# Recognition of a KfrB Domain Surface by a Helical Minibinder

The target is a KfrB domain-containing protein from Gammaproteobacteria.

Target sequence: MVEITKICVLNGSRQEDAIVNGQWQTQKVTKEFGLPKGIYRLDTAQVVKPADKAEYQGPIIHVSREHAFQKTDAGMVRHSLFTFKQKPEIGENAKIEYKMGKAILANRPPEQQAQAQAKGR

Starting binder, 90 residues: SPDDLTPEEDKLAADIVWLAVQLGFMKDSGKATKEEIEEVEKELREAKAKPGVPDILRRFYRTTSIAAILEPINAKSPKNKEMVLKILFQ

Computed backbone of the complex, before any changes:
Amino acid sequence: MVEITKICVLNGSRQEDAIVNGQWQTQKVTKEFGLPKGIYRLDTAQVVKPADKAEYQGPIIHVSREHAFQKTDAGMVRHSLFTFKQKPEIGENAKIEYKMGKAILANRPPEQQAQAQAKGR
Amino acid sequence: SPDDLTPEEDKLAADIVWLAVQLGFMKDSGKATKEEIEEVEKELREAKAKPGVPDILRRFYRTTSIAAILEPINAKSPKNKEMVLKILFQ
Repeated sequence: MVEITKICVLNGSRQEDAIVNGQWQTQKVTKEFGLPKGIYRLDTAQVVKPADKAEYQGPIIHVSREHAFQKTDAGMVRHSLFTFKQKPEIGENAKIEYKMGKAILANRPPEQQAQAQAKGR
Repeated sequence: SPDDLTPEEDKLAADIVWLAVQLGFMKDSGKATKEEIEEVEKELREAKAKPGVPDILRRFYRTTSIAAILEPINAKSPKNKEMVLKILFQ
């Protein structure tokens, strides 16, 4: 039910924060996955339109059940996970291209993908 | 009974949803060849023929919004949305 709207990466950890009753509350703490230190506002993400021919480059900040959030040079973007055959992973420096609505992890080696997906890494 | 999907069940459900969404895009765009559409349709039939898929999909949908699944599909194509829904629930 609670939507994660902010990710804080500092001091070797990554915090998933939500607004609960008007106040920020940390919902989960994880390893930092190699992400740059900083505060990432997920609620400002521009929604990606898969029909547009576009390319997105940058680290994957958060992966929810339904979306992947990526920090690009132009700002935060939100991808539908249902356009990916292979899910992006938190911490991955991803190049995401869209072809006919299909999201492609263009900088992933094809022969090495997929084995960690079931473990949430 | 436990509603959690195993990693294998989750991947199968996610693959089926991905194929359904791709089919929706292909038919809406008009840019996909008949052969490309037929290949996706074949993959979808093979995936749905695996044992336990209706139950796997029902459990998957308890934790995944149908509106979120439809989000990438063109909102002005009710025929393609209906087709995707039939794939997901049949």

Complex structures and binding outcomes alike were computed, not measured.

## K102, F82 and the charges beside them

Trial 1 applied Q22A/A68R to the starting design, the first best design so far. The binder carrying both swaps was predicted to bind the target far less well, so neither was kept. Q22, on helix 1, had packed against target K102, and A68, on helix 4, against target E66. The model of the variant was too uncertain to show new contacts. Alanine offers K102 a smaller, nonpolar side chain, but the old contacts do not explain why arginine near acidic E66 should hurt.

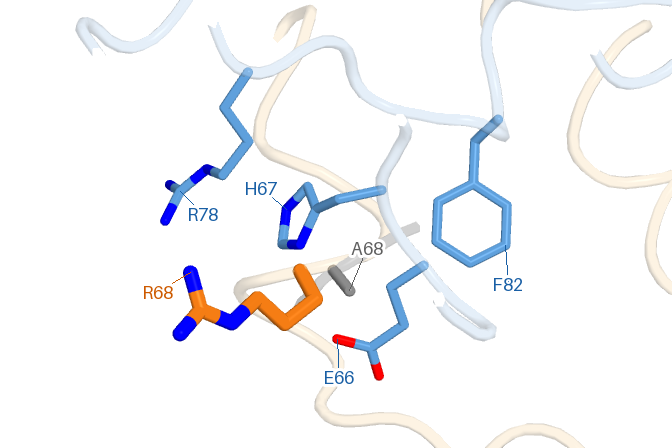
A68R in close-up, with the old side chain gray, the new one orange and target residues E66, H67, R78 and F82 blue. Dashes in these pictures mark polar contacts in a single prediction; only those that persist from model to model count as bonds in the text.

Trial 2 tested F60Y/E71A. There was reason to expect much weaker binding from this pair, and the starting design stayed the best so far. F60, on helix 3, had packed on target F82. E71, on helix 4, had hydrogen-bonded to target H67 and formed a salt bridge with target R78. No reliable arrangement emerged for the variant. Alanine has no charge to offer R78, a plausible cause, though the tyrosine swap was not tested apart from it.

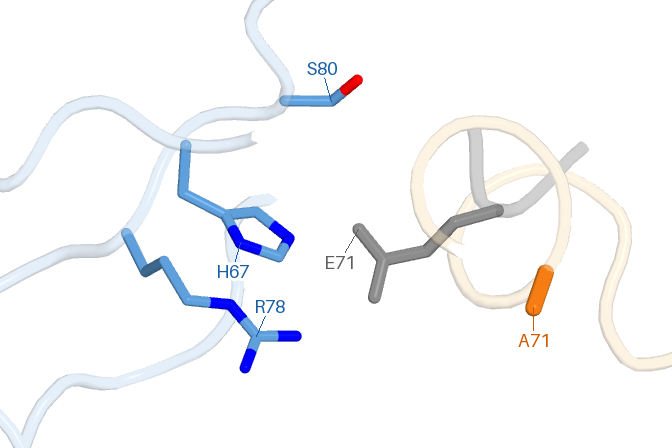
E71A laid onto the earlier design's pose, near target residues H67, R78 and S80.

Trial 3 combined Q22K/A32M. Scoring suggested much poorer binding, and both swaps were dropped. Q22 had lain against target K102, while A32, in a loop, had only grazed target M100. The variant's placement on the target could not be trusted. Lysine at 22 would bring a second positive charge towards K102, which may have counted against it; the share owed to methionine is unknown.

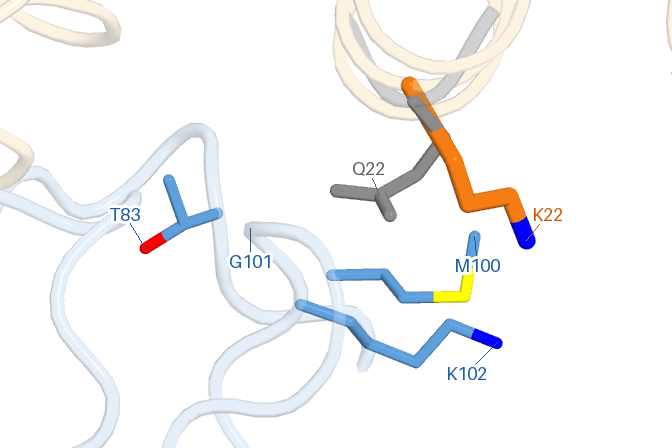
Q22K laid onto the earlier design's pose, near target residues T83, M100, G101 and K102.

Trial 4 paired A32V/F60E. This version was predicted to fall far behind the best design so far, which was left as it was. A32 had made only slight contact with target M100, whereas F60 had packed its ring on target F82. The modelled complex lost its definition. A charged glutamate is a poor match for the aromatic F82, so F60E is a reasonable suspect, but valine was present too.

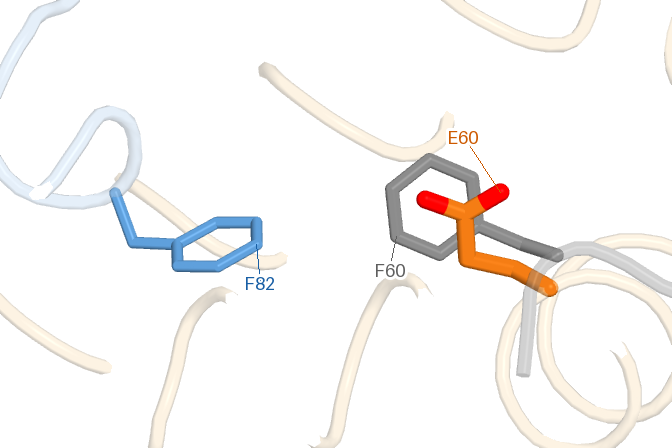
F60E laid onto the earlier design's pose, near target residue F82.

## Q22 and its neighbours

Trial 5 brought together Q22K/F25V, both on helix 1. There was reason to expect far weaker binding, and the starting design remained in place. Q22 had touched target K102; F25 had packed on target P50, A51, M100 and G101. No dependable interface was modelled afterwards. Valine is smaller than phenylalanine and not aromatic, so it may have covered that surface less well, while lysine again added like charge near K102.

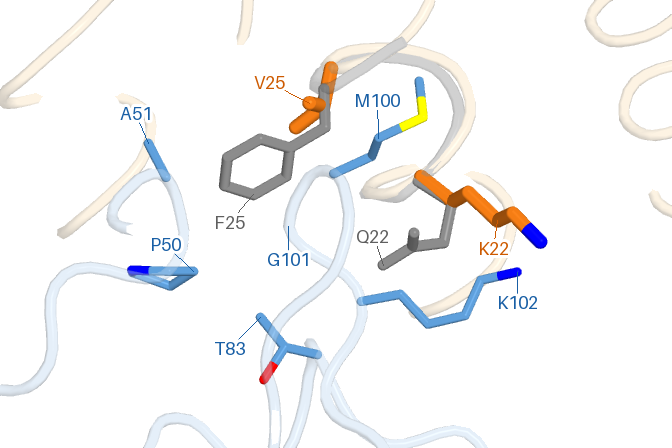
Q22K and F25V laid onto the earlier design's pose, near target residues P50, A51, T83, M100, G101 and K102.

Trial 6 made the swaps Q22A/F60Q. Scoring suggested much poorer binding than the best design so far, and neither swap went forward. The two positions had covered separate target residues, Q22 on K102 and F60 on F82. The prediction gave no trustworthy replacement contacts. Glutamine is polar where F60 had been aromatic, which may have suited F82 poorly; the pair leaves the effect of Q22A unresolved.

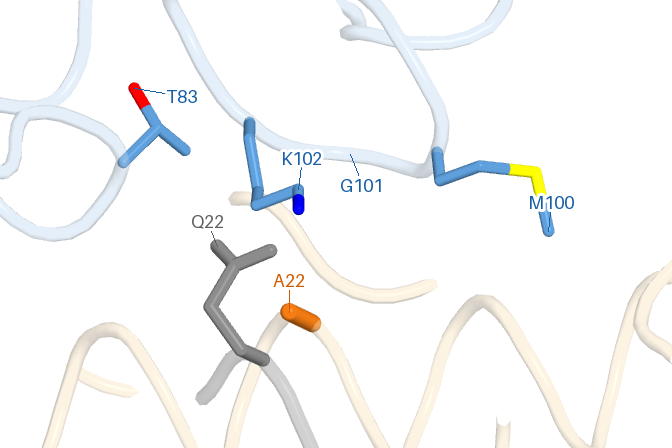
Q22A in close-up, near target residues T83, M100, G101 and K102.

Trial 7 introduced V21W/Q22T at adjacent helix 1 positions. The doubly changed binder was predicted to bind far less well, and the best design so far did not change. V21 had skimmed target F82, and Q22 had packed on target K102. The altered complex could not be placed with confidence. Tryptophan is much bulkier than valine and may have crowded the interface, though threonine also altered the K102 contact.

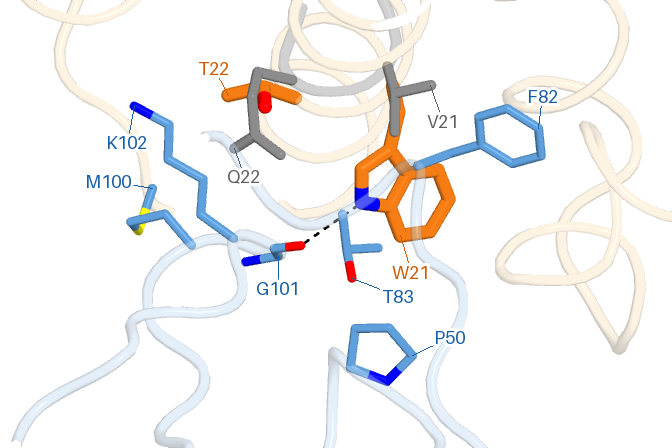
V21W and Q22T in close-up, near target residues P50, F82, T83, M100, G101 and K102.

## W18 and the helix 4 face

Trial 8 tried W18F/E71R. There was reason to expect binding to become much weaker, so the starting side chains stayed. W18, on helix 1, had hydrogen-bonded to the backbone of target T83 and packed on T83, F84, K85 and K102. E71 had paired with target H67 and R78. The new model gave no firm pose. Arginine at 71 would put positive charge opposite R78, a likely conflict, but phenylalanine's part cannot be separated.

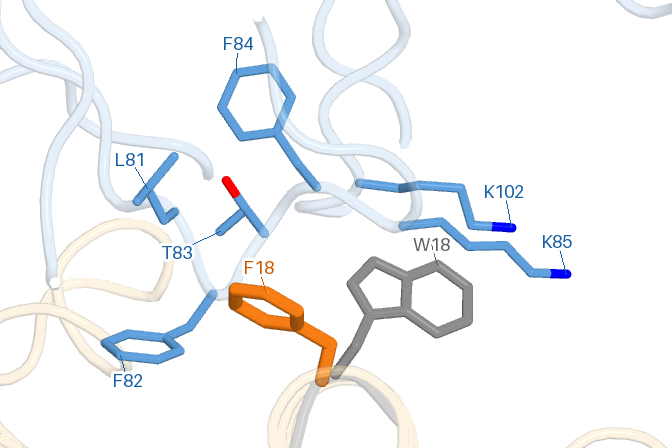
W18F laid onto the earlier design's pose, near target residues L81, F82, T83, F84, K85 and K102.

Trial 9 changed two helix 4 residues, I69V/P72F. Scoring suggested much poorer binding, and both were set aside. I69 had packed on target F82, and P72 on target S80 and T83. The predicted complex was too unsettled to supply new contacts. Phenylalanine is considerably larger than proline and may have fitted badly; valine, slightly smaller than isoleucine, could also have played a part.

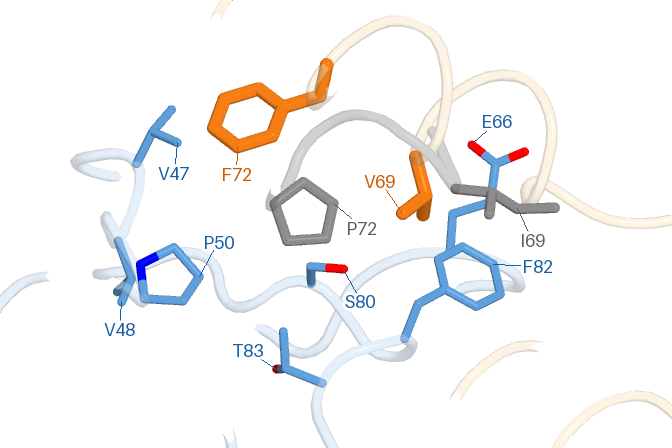
I69V and P72F laid onto the earlier design's pose, near target residues V47, V48, P50, E66, S80, F82 and T83.

Trial 10 combined P72V/K76L. The binder with these swaps was predicted to bind far better than the best design so far, and it took that place with both swaps carried forward. P72 had packed on target S80 and T83; V72 packed on S80 and F82. Residue 76, in a loop, had no steady target contact before or after. Elsewhere, S29 gained contact with target M100 and S65 with E66, although K31 came near the like-charged K53. Nonpolar valine plausibly suited F82, but K76L was never isolated.

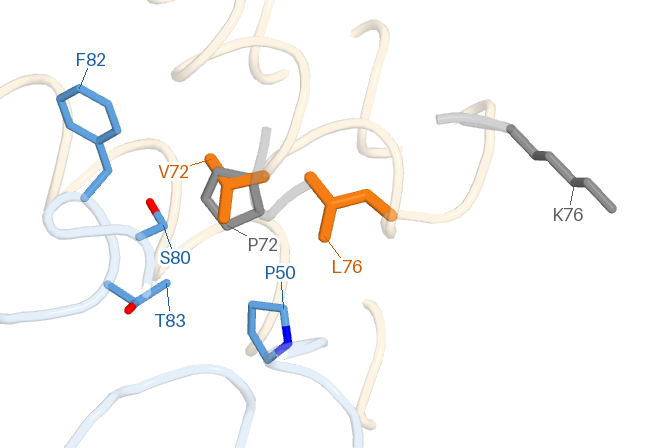
P72V and K76L in close-up, near target residues P50, S80, F82 and T83.

## F25, D10 and the two ends of helix 1

Trial 11 added F25W/E71S to the new best. There was reason to expect much weaker binding, and the swaps were not retained. W25 still packed on target P50, M100 and G101, and also reached A51. S71, however, kept neither the hydrogen bond to H67 nor the salt bridge with R78 that E71 had made. V72 shifted from S80 and F82 to T83, while A68 gained F82. The missing charge at 71 is the clearer suspect, though tryptophan's effect remains untested alone.

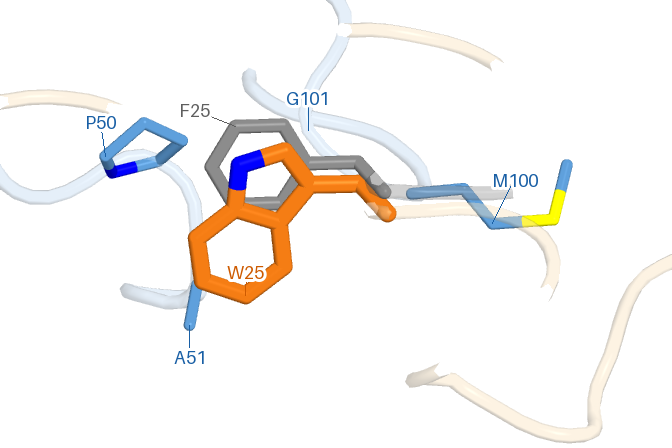
F25W in close-up, near target residues P50, A51, M100 and G101.

Trial 12 tested Q22E/F25V. Scoring suggested much poorer binding, leaving the P72V/K76L design as the best so far. Q22 now only brushed target K102, and F25 packed on P50, M100 and G101. The variant yielded no reliable contacts. Glutamate's charge is opposite to K102's, so charge at 22 does not explain the result; the smaller valine at 25 may have mattered more.

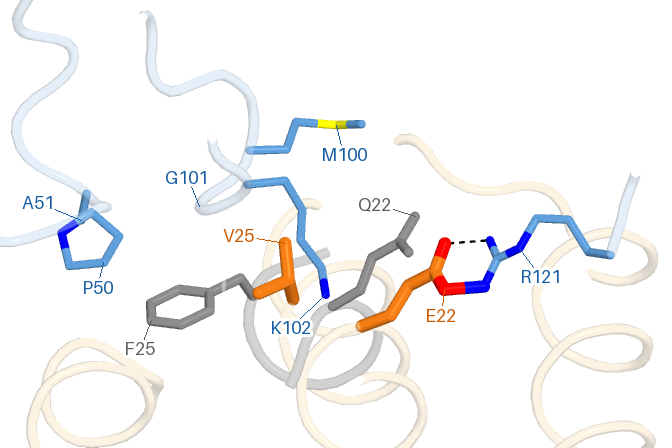
Q22E and F25V in close-up, near target residues P50, A51, M100, G101, K102 and R121.

Trial 13 paired D10P/F25M. This variant was predicted to bind far less well, and neither swap was adopted. On helix 1, D10 had formed a salt bridge with target R65; P10 had no steady contact. M25 kept P50 and G101 but not M100. W18 gained a hydrogen bond to the backbone of F84, yet F60 lost F82, and T63 and T64 lost hydrogen bonds to R65. Removing D10's charge probably weakened the R65 side, with F25M a possible contributor.

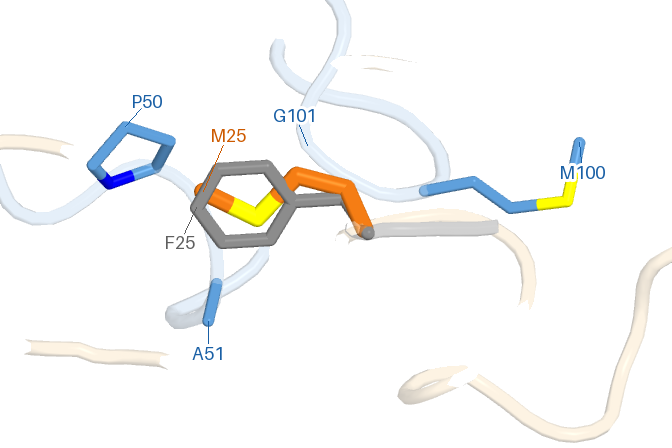
F25M in close-up, near target residues P50, A51, M100 and G101.

Trial 14 made the swaps D10G/A32K. There was reason to expect far weaker binding, so the best design so far stood. G10 lost the salt bridge with target R65, while K32 packed on M100, which A32 had barely met. V72 gained T83, but F25 lost P50, and T63 and T64 again lost their hydrogen bonds to R65. Glycine cannot replace D10's negative charge, a likely handicap that the added M100 contact did not offset.

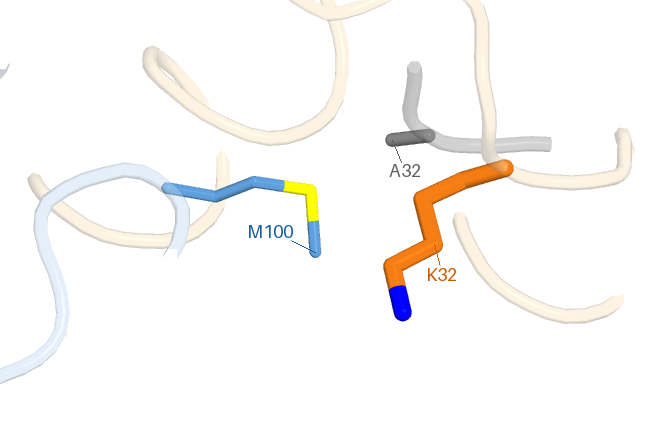
A32K in close-up, near target residue M100.

## From the E66 loop to the target's 47–50 stretch

Trial 15 combined V21A/S65H. Scoring suggested much poorer binding, and both swaps were left out. A21 lost V21's light touch on target F82 and T83. H65, in the loop before helix 4, kept both the backbone hydrogen bond to target E66 and the packing against it. A68 gained F82, while V72 exchanged S80 for T83. These modest shifts do not account for so large a predicted drop.

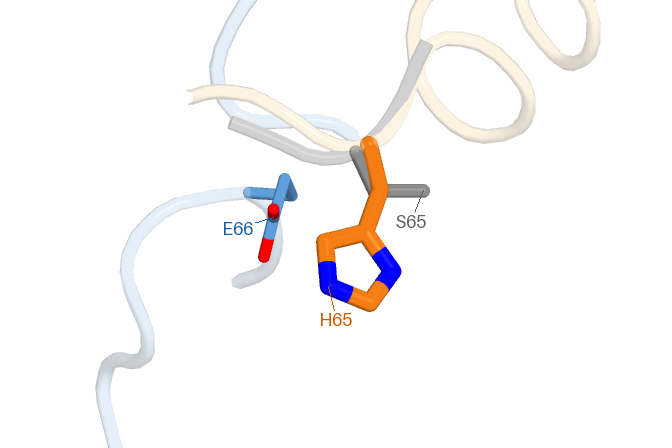
S65H in close-up, near target residue E66.

Trial 16 introduced W18R/A75F. The binder carrying them was predicted to bind better than the best design so far, and both swaps were carried forward. R18 gave up W18's hydrogen bond to the T83 backbone and its K102 contact, but kept T83, F84 and K85 and added F82. On helix 4, A75 had made no steady contact; F75 packed on target V47, V48, K49 and P50. M26 gained M100, E71 gained V47, and K31 no longer sat near K53, though V72 lost F82. The larger, nonpolar F75 offers a plausible reason, but the pair was not separated.

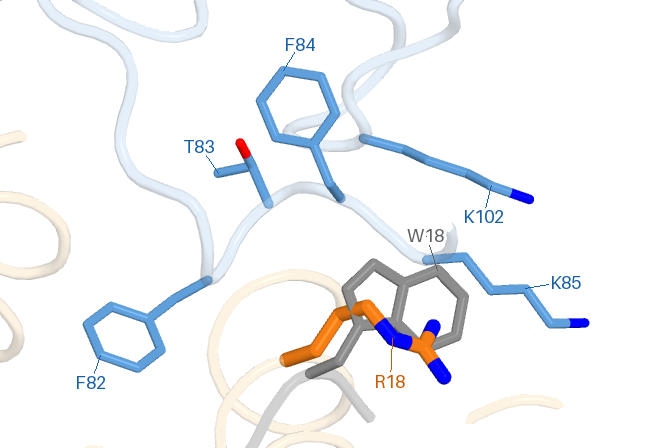
W18R in close-up, near target residues F82, T83, F84, K85 and K102.

Trial 17 tested Q22N/T63V on that design. There was reason to expect binding neither stronger nor weaker, and the best design so far was kept. N22 packed on target K102 but lost a faint touch on M100. V63 kept the hydrogen bond to R65, which comes from the binder's backbone and so need not depend on the side chain. F25 and M26 both left M100, for A51 and K102 respectively, and K31 again approached K53. Asparagine's similar polarity fits the small predicted effect.

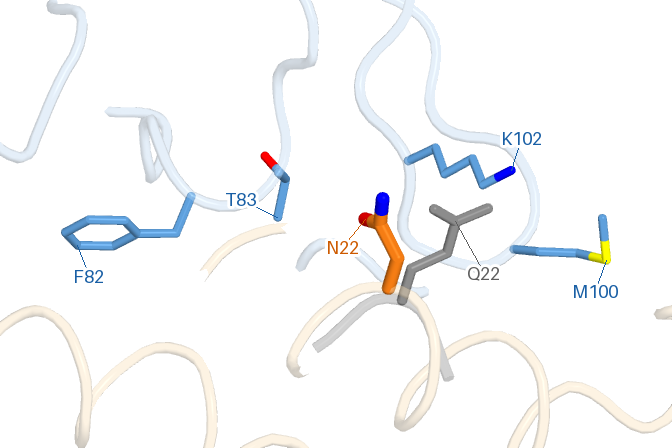
Q22N in close-up, near target residues F82, T83, M100 and K102.

The best design overall was the one from trial 16, which carries W18R, P72V, A75F and K76L and was predicted to bind far better than the start.

Final binder: SPDDLTPEEDKLAADIVRLAVQLGFMKDSGKATKEEIEEVEKELREAKAKPGVPDILRRFYRTTSIAAILEVINFLSPKNKEMVLKILFQ

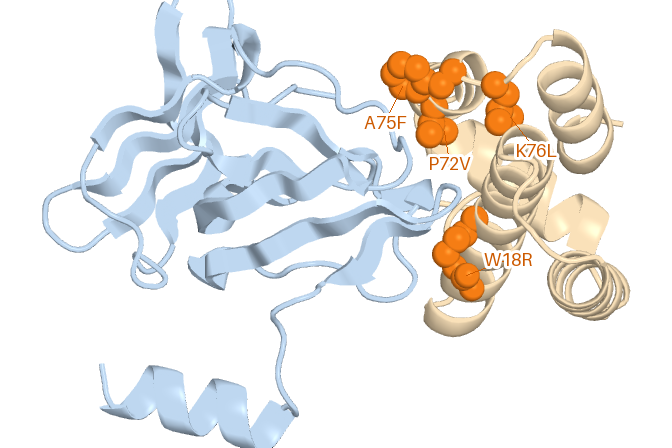
The whole final complex, with the target pale blue, the binder pale orange and the side chains that differ from the start shown as orange spheres.

## What this target wants from a binder

The predictions favor a nonpolar centre framed by well-placed charges. Target F82 is met by V17, F60, I69 and R18. At position 60, aromatic phenylalanine is the safest choice: tyrosine, glutamate and glutamine all appeared in pairs predicted to do far worse. Phenylalanine is likewise favored at 25, against P50, M100 and G101; valine, methionine and tryptophan all came in losing pairs, even though tryptophan kept the contacts.

Acidic side chains are favored at 71, facing H67 and R78, and at 10, facing R65. Every swap that removed either charge was predicted to do far worse, always with a partner swap. Position 22, beside K102, seems to accept a polar, uncharged side chain: asparagine was about neutral, while the pairs containing alanine, threonine, lysine or glutamate fared badly for reasons not isolated.

On helix 4, valine at 72 and phenylalanine at 75 belong to the favored design, the latter covering V47 to P50. Position 18 tolerates arginine in that setting, so tryptophan is not essential there. The predictions advise against a positive charge facing R78, a polar or charged replacement for F60, and loss of the acid at 10. Because the swaps were made in pairs, these are leanings to test one at a time, not settled rules.